Shaping a minibinder against a Microvirus nonstructural protein

We start with a 92-residue minibinder that lays two helices against its target, a nonstructural protein from Microvirus, with a loop reaching in alongside them.

The target sequence, which may be one domain of the protein, is: MIFDVYSIRDVKSGYSLPITEMNDAVAMRNFANAVNKEGSIYNTHAKDFSLYRIGNFDSENGILEDDIPQLVCEAYSLLEEKE

The starting binder is: MSLKRLLKRFFVRFVKLAEEKFEDQAVKVAHRFISEALQHMKEDPSSVNVDELVKKAKEVAKERPELSDKTIEEMAKFLKKMLKKALKELSQ

Modelled complex:
């Protein structure tokens, strides 16, 4: 099975440790949960963070393949306005 | 050098230069559009319109109240220069 590899980029400190997700939609959903967790840095400093896809991982053969980082979404675009 | 490896070299180099020249929110915009442009160059270099990409980058940057018009124009000139350099090297 091929997973995509993601990293959260902080403009101030660089890329997070990579994580794997099934596809962009799952990665975005998980990132949105982190962005909307009250008090998290992704919530309080959302303008600094972006989700990038940086490669793929073949879980059957153990092959990791890199790519040019590709923007999936901006953290601030995922913020839910709570009144 | 393979196309992917060459474009990754451009990506790392262009982002590093942006980080040396610009404040955080401008770097974030530049990083996004360098990434987008080099991805398009990987898929089809002849389809890349630098002026259109730079125009879009300026529009996105203007949504950020932190960025002055001067900074946005300097970032736009930087992007145009870097992306034209990449396209020229790909044509060799």
């Amino acid at each position: 099975m091929i997973f995509d590899v993601y990293s959260i980029r902080d403009v101030k400190s660089g890329y997070s440790l990579p994580i794997t997700e099934m596809n962009d939609a799952v990665a975005m959903r998980n990132f949105a949960n982190a962005v909307n967790k009250e008090g998290s840095i992704y919530n309080t400093h959302a303008k600094d963070f972006s989700l990038y896809r940086i490669g793929n991982f073949d879980s059957e053969n153990g092959i990791l393949e890199d790519d040019i980082p590709q923007l999936v979404c901006e953290a601030y675009s995922l913020l839910e306005e709570k009144e | 050098m393979s196309l992917k490896r060459l474009l990754k070299r451009f990506f790392v180099r262009f982002v590093k230069l942006a980080e040396e020249k610009f404040e955080d929110q401008a770097v974030k915009v530049a990083h996004r559009f360098i990434s987008e442009a080099l991805q398009h160059m990987k898929e089809d270099p002849s389809s890349v319109n630098v002026d259109e990409l730079v125009k879009k980058a300026k529009e996105v940057a203007k949504e950020r109240p932190e960025l002055s018009d001067k900074t946005i124009e300097e970032m736009a000139k930087f992007l145009k220069k870097m992306l034209k350099k990449a396209l020229k090297e790909l044509s060799q």

On the binder's first helix, L7 and F11 rest against target I68, K4 and K8 pair with target D66, and E19 pairs with target R9. The second helix runs from target V11 and K12, past Y52, to Q70 and L71, with binder H31 near its middle. The loop reaches target K47 and Y76.

Every structure and outcome here is computed by comparing modelled complexes, and nothing is measured. Each round makes substitutions in the binder and compares the result with the parent, the leading design at that point.

We begin on the second helix with K28→W, which is predicted to bind much more weakly. The lysine lies against target V11, K47 and D48, hydrogen bonds to the K47 backbone and forms a salt bridge with E74. Tryptophan touches V11 and E74 and finds a hydrogen bond to target S50, but lets go of K47 and D48. Binder R32 takes over the salt bridge, while binder V27 loses V11. A rigid, bulky ring seems a poor fit here.

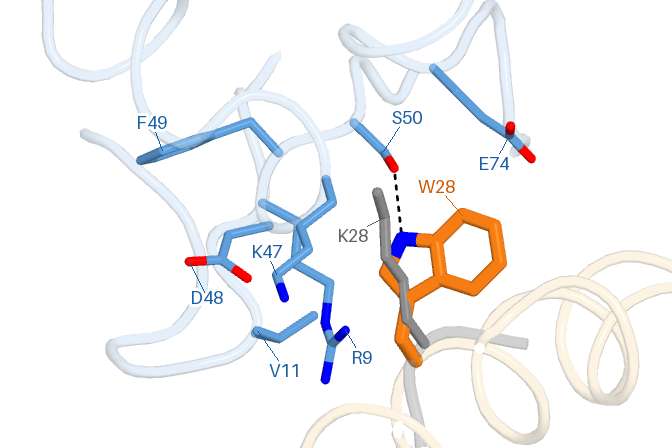
K28→W near target V11, K47, D48, S50 and E74, with the old side chain gray, the new one orange and target residues blue. Each close-up shows one of several predicted models, with close polar atoms joined by dashes; the text goes by what most predictions agree on, which may be fewer bonds.

Round two pairs H31→W + K42→N, and predicted binding is much weaker. Histidine hydrogen bonds to target R9, Y15 and Y52, whereas tryptophan merely leans on R9 and V11. Further along the second helix, asparagine gives up the lysine's salt bridge with target D67. Binder K4 also loses its bridge to target D66, and binder D24 comes near the like-charged target D48. Losing the histidine's network is a plausible cause, but either substitution could contribute.

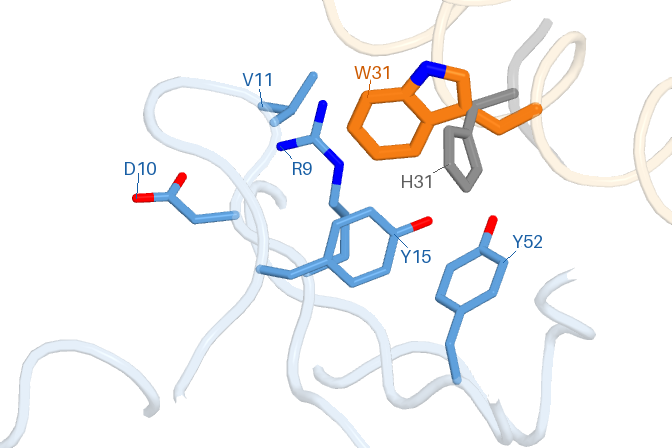
H31→W beside target R9, V11, Y15 and Y52.

With R32→A, the design is predicted to bind about as tightly as the parent. This second-helix arginine rests on target L71, and alanine only grazes L71 and Y52. The long side chain apparently adds little, and we keep the parent.

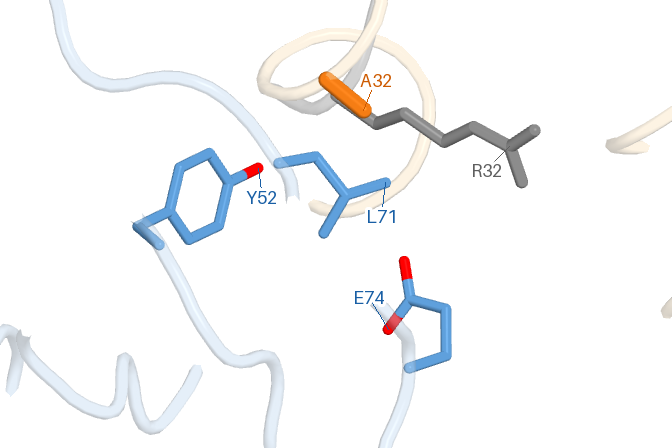
R32→A with target Y52, L71 and E74.

Q25→D, early in the second helix, is predicted to bind more weakly. Glutamine lies along target K47 and hydrogen bonds to its backbone and to target D48. Aspartate hardly reaches K47, and binder E66 loses its salt bridge to that lysine too. An acid might seem a natural partner for K47, but this one is shorter, cannot donate hydrogen bonds as the amide does, and may be repelled by D48.

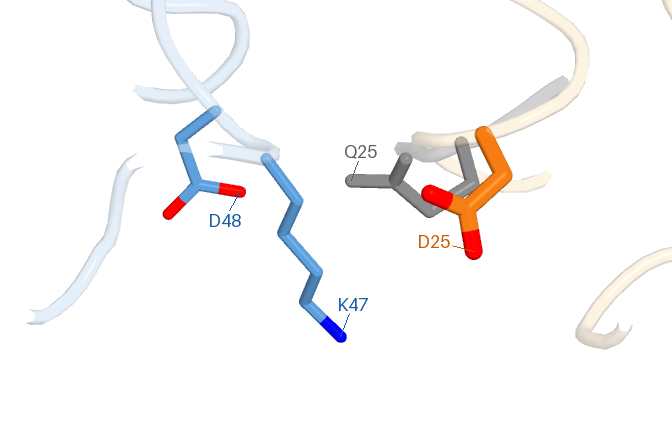
Q25→D next to target K47 and D48.

On the first helix, K8→I gives a design predicted to bind more tightly. The lysine lies against target D66 and forms a salt bridge with it, while isoleucine settles against target D67 and I68. It probably extends the hydrophobic patch that binder L7 and F11 make around I68, which may be worth more than an exposed charge pair. This design becomes the parent.

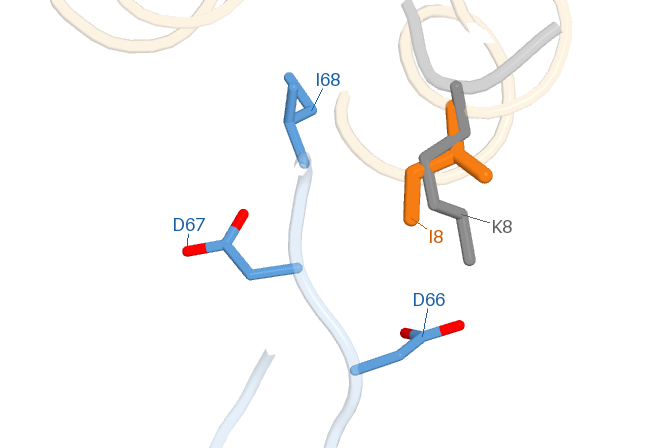
K8→I alongside target D66, D67 and I68.

Next comes F10→L, in the same helix, and the prediction is tighter binding. Neither residue keeps any lasting hold on the target, and the one change in contacts is that binder E66 loses its bridge to target K47. The contacts don't explain the gain, though leucine may alter how the binder's own helices fit together. We carry it forward with I8.

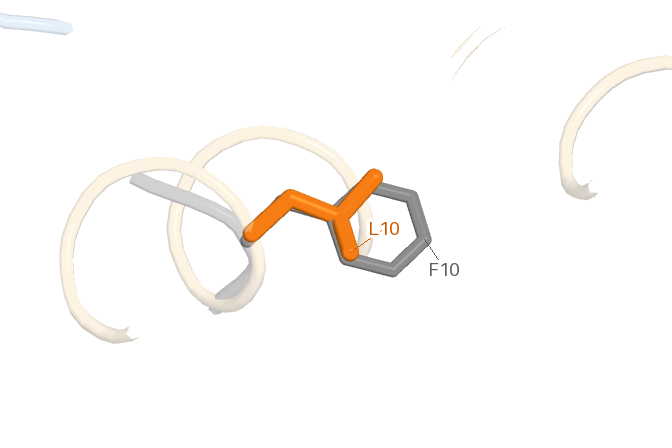
F10→L, with no target residue near enough to draw.

Round seven, S35→W, is predicted to bind far more weakly. In the parent, this second-helix serine just brushes target Y52, I68, P69 and L71. With tryptophan, the complex cannot be modelled reliably, so we have no new contacts to read. The likely reason is that the helix passes too close to the target here to admit a large ring.

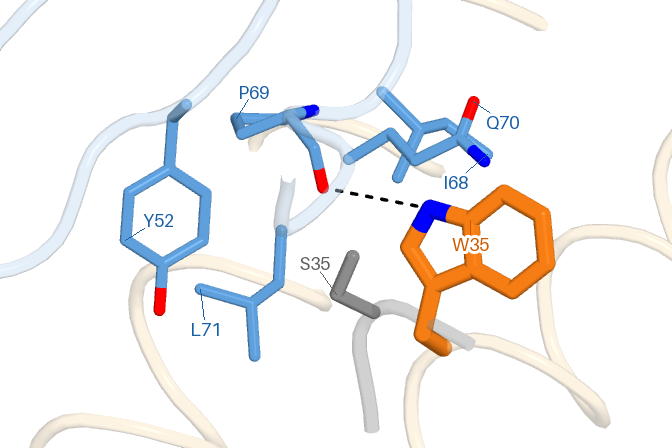
S35→W among target Y52, I68, P69, Q70 and L71.

Back on the first helix, R5→I is predicted to bind much more weakly. In the current parent, the arginine forms a salt bridge with target D66. Isoleucine makes no persistent contact, and binder I8 comes away from target I68, although binder S35 gains a backbone hydrogen bond to target Q70. The effect may therefore go beyond the lost charge to the seating of the helix.

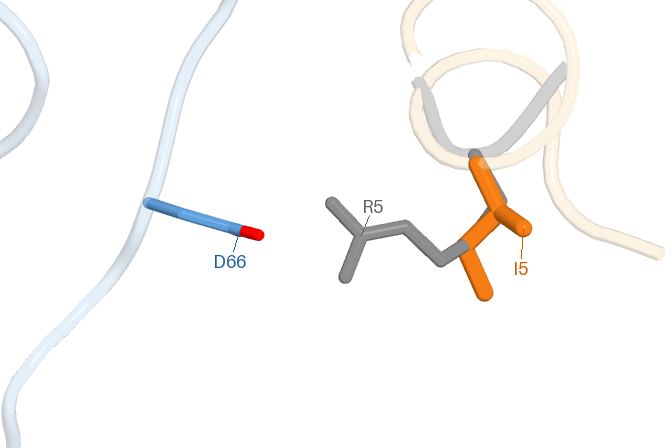
R5→I near target D66.

The combination R5→Q + K28→A leaves predicted binding about the same, and the parent stays. Glutamine drops the bridge to target D66. Alanine gives up the lysine's bonds to target K47 and E74 and only skims R9 and V11. Meanwhile binder R32 picks up E74, and binder H31 trades its hydrogen bond to target R9 for closer contact with Y15. So neither original salt bridge looks indispensable, at least in this combination, and the trouble with tryptophan at 28 was perhaps its bulk.

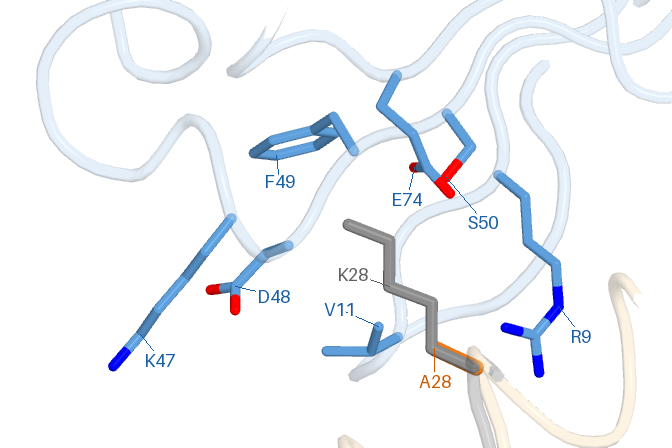
K28→A with target R9, V11, K47, D48 and E74.

In round ten, K4→S + H31→L is predicted to bind more weakly. The first-helix lysine forms salt bridges with target E65 and D66 and a hydrogen bond to the D66 backbone, and serine keeps none of these. Leucine preserves the histidine's contact with target R9 and Y52, but its side chain cannot hydrogen bond. Both sites lose polar partners, and we cannot divide the cost between them.

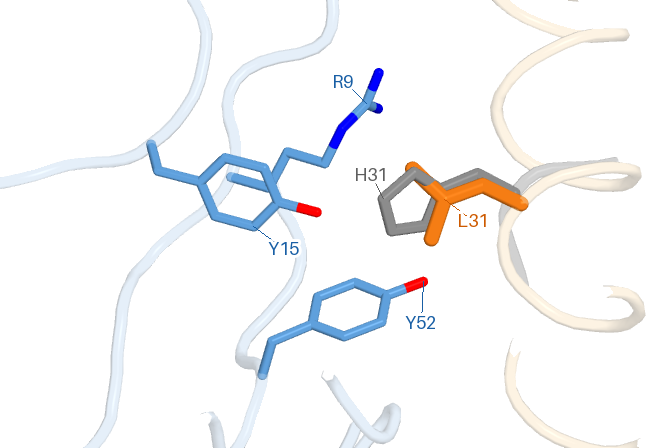
H31→L against target R9, Y15 and Y52.

For R5→L + L38→N, the prediction is far weaker binding. The parent's R5 pairs with target D66, and its L38, on the second helix, lightly touches target I68. The variant has no dependable modelled placement on the target. A hydrophobic residue at 5 recalls the isoleucine result, but a polar asparagine beside I68 could also be responsible.

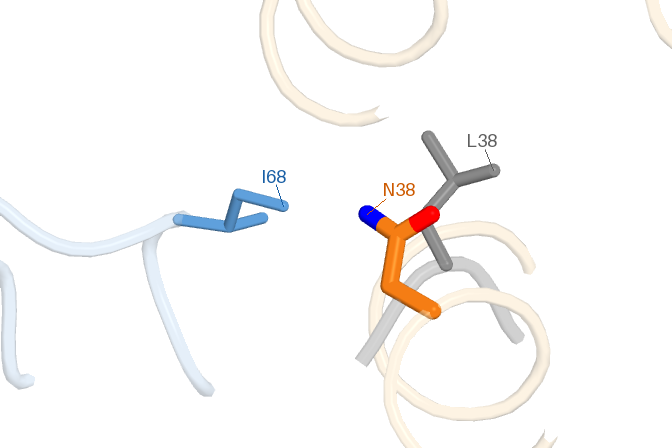
L38→N beside target I68.

Reversing a charge with R5→E gives a design predicted to bind more weakly. The bridge to target D66 disappears, and glutamate finds no other partner, as we might expect on this acidic stretch. Yet it costs less than isoleucine does. Together with the glutamine result, that suggests position 5 prefers a polar side chain, ideally one without a negative charge.

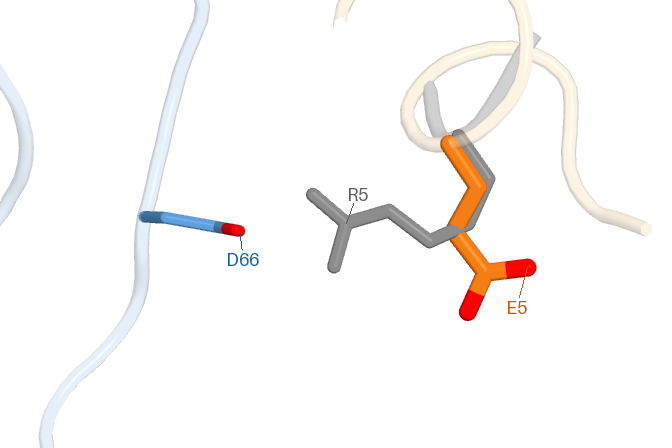
R5→E near target D66.

Round thirteen brings L3→K + S35→G, which is predicted to bind more tightly. Position 3, on the first helix, stays clear of the target as either residue. At 35, the serine's glancing contacts give way to a hydrogen bond from the glycine backbone to target Q70. Binder V27 regains target V11, while binder Q25 loses its bond to target D48. Glycine may let the helix sit closer, which would fit the tryptophan result, but lysine could also help by making the binder's surface more polar. Both pass into the new parent.

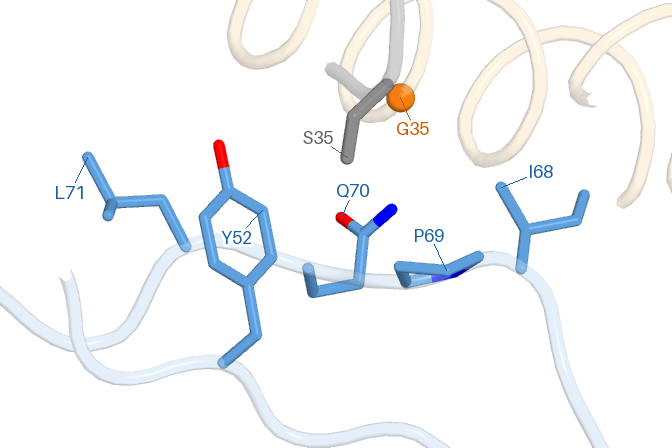
S35→G among target Y52, I68, P69, Q70 and L71.

In the binder's loop, E66→Y is predicted to bind about as well as the parent, which we retain. The glutamate pairs with target K47 in this parent, and tyrosine finds no stable contact. That bridge has come and gone across designs, so it probably contributes little.

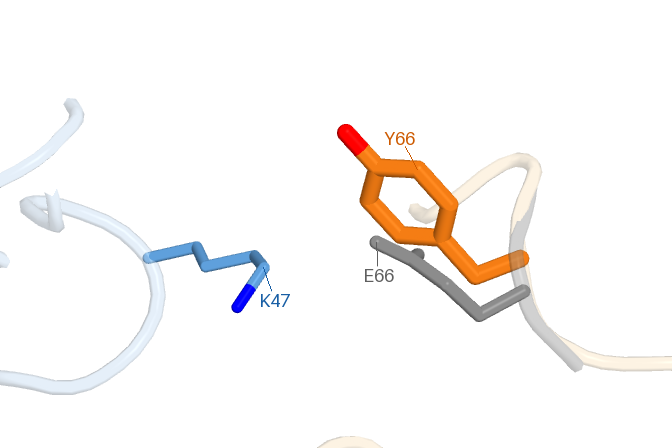
E66→Y near target K47.

With E19→W + D24→Y, the design is predicted to bind much more weakly. These acids, on the first and second helices, form salt bridges with target R9 and K12 respectively. Both new rings lie against target V11, and tyrosine touches K12, but the bridges are gone. Binder V27 loses V11, and binder Q25 loses its bond to the target K47 backbone. This basic patch seems to suit acids better than aromatic bulk, though the pair hides which substitution matters more.

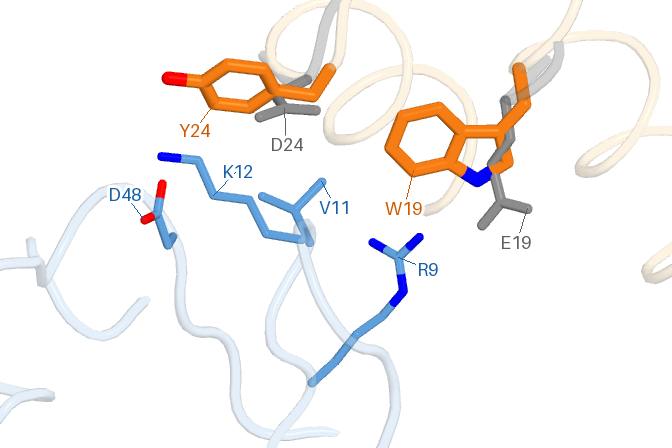
E19→W and D24→Y around target R9, V11, K12 and D48.

L38→F + E66→D produces no clear change in predicted binding and is not carried forward. Phenylalanine rests on target I68 as leucine does in this parent, but binder I8 loses that contact, so the ring may just redistribute the packing. In the loop, the shorter aspartate no longer holds target K47, again with no evident penalty.

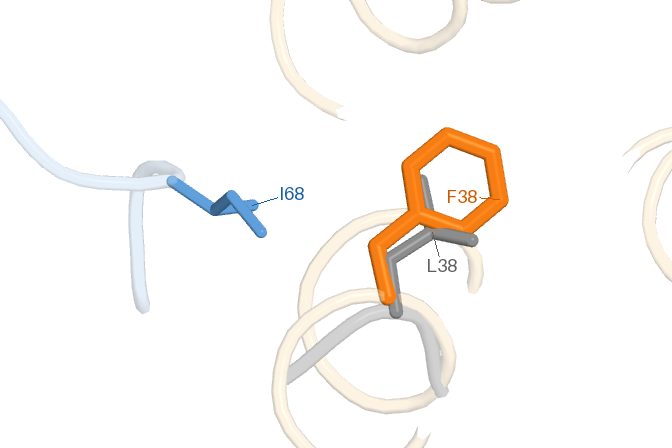
L38→F against target I68.

The best design overall comes from round thirteen. It carries L3→K + K8→I + F10→L + S35→G, has a confidently modelled interface, and is predicted to bind much more tightly than the start.

Its sequence is: MSKKRLLIRLFVRFVKLAEEKFEDQAVKVAHRFIGEALQHMKEDPSSVNVDELVKKAKEVAKERPELSDKTIEEMAKFLKKMLKKALKELSQ

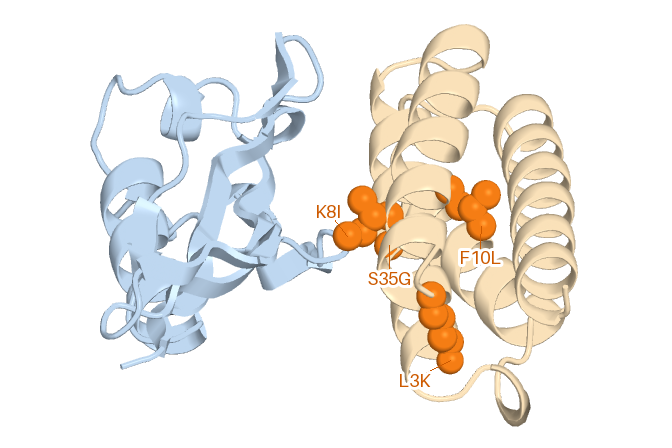
The whole final complex, with the target pale blue, the binder pale orange and the side chains that differ from the start as orange spheres.

So what does this target want? The predictions favor hydrophobic side chains around target I68, supplied by binder L7, I8, F11 and L38, with the clearest evidence for isoleucine at 8. Beside that patch, they favor basic or polar residues facing the target's acidic E65 to D67 stretch, here binder K4, R5 and K42. They favor very little side chain at binder 35 and a glutamine at 25 that can bond to the target K47 backbone. On the evidence of paired substitutions, they also favor histidine at 31, bonding to target R9, Y15 and Y52, and acids at 19 and 24 opposite target R9 and K12.

Binder positions 32 and 66 look tolerant, and positions away from the interface deserve attention, as leucine at 10 shows. The predictions argue against tryptophan at 28 or 35, hydrophobic or acidic residues at 5, aspartate at 25, and exchanging the polar contacts at 19, 24 and 31 for large aromatic rings.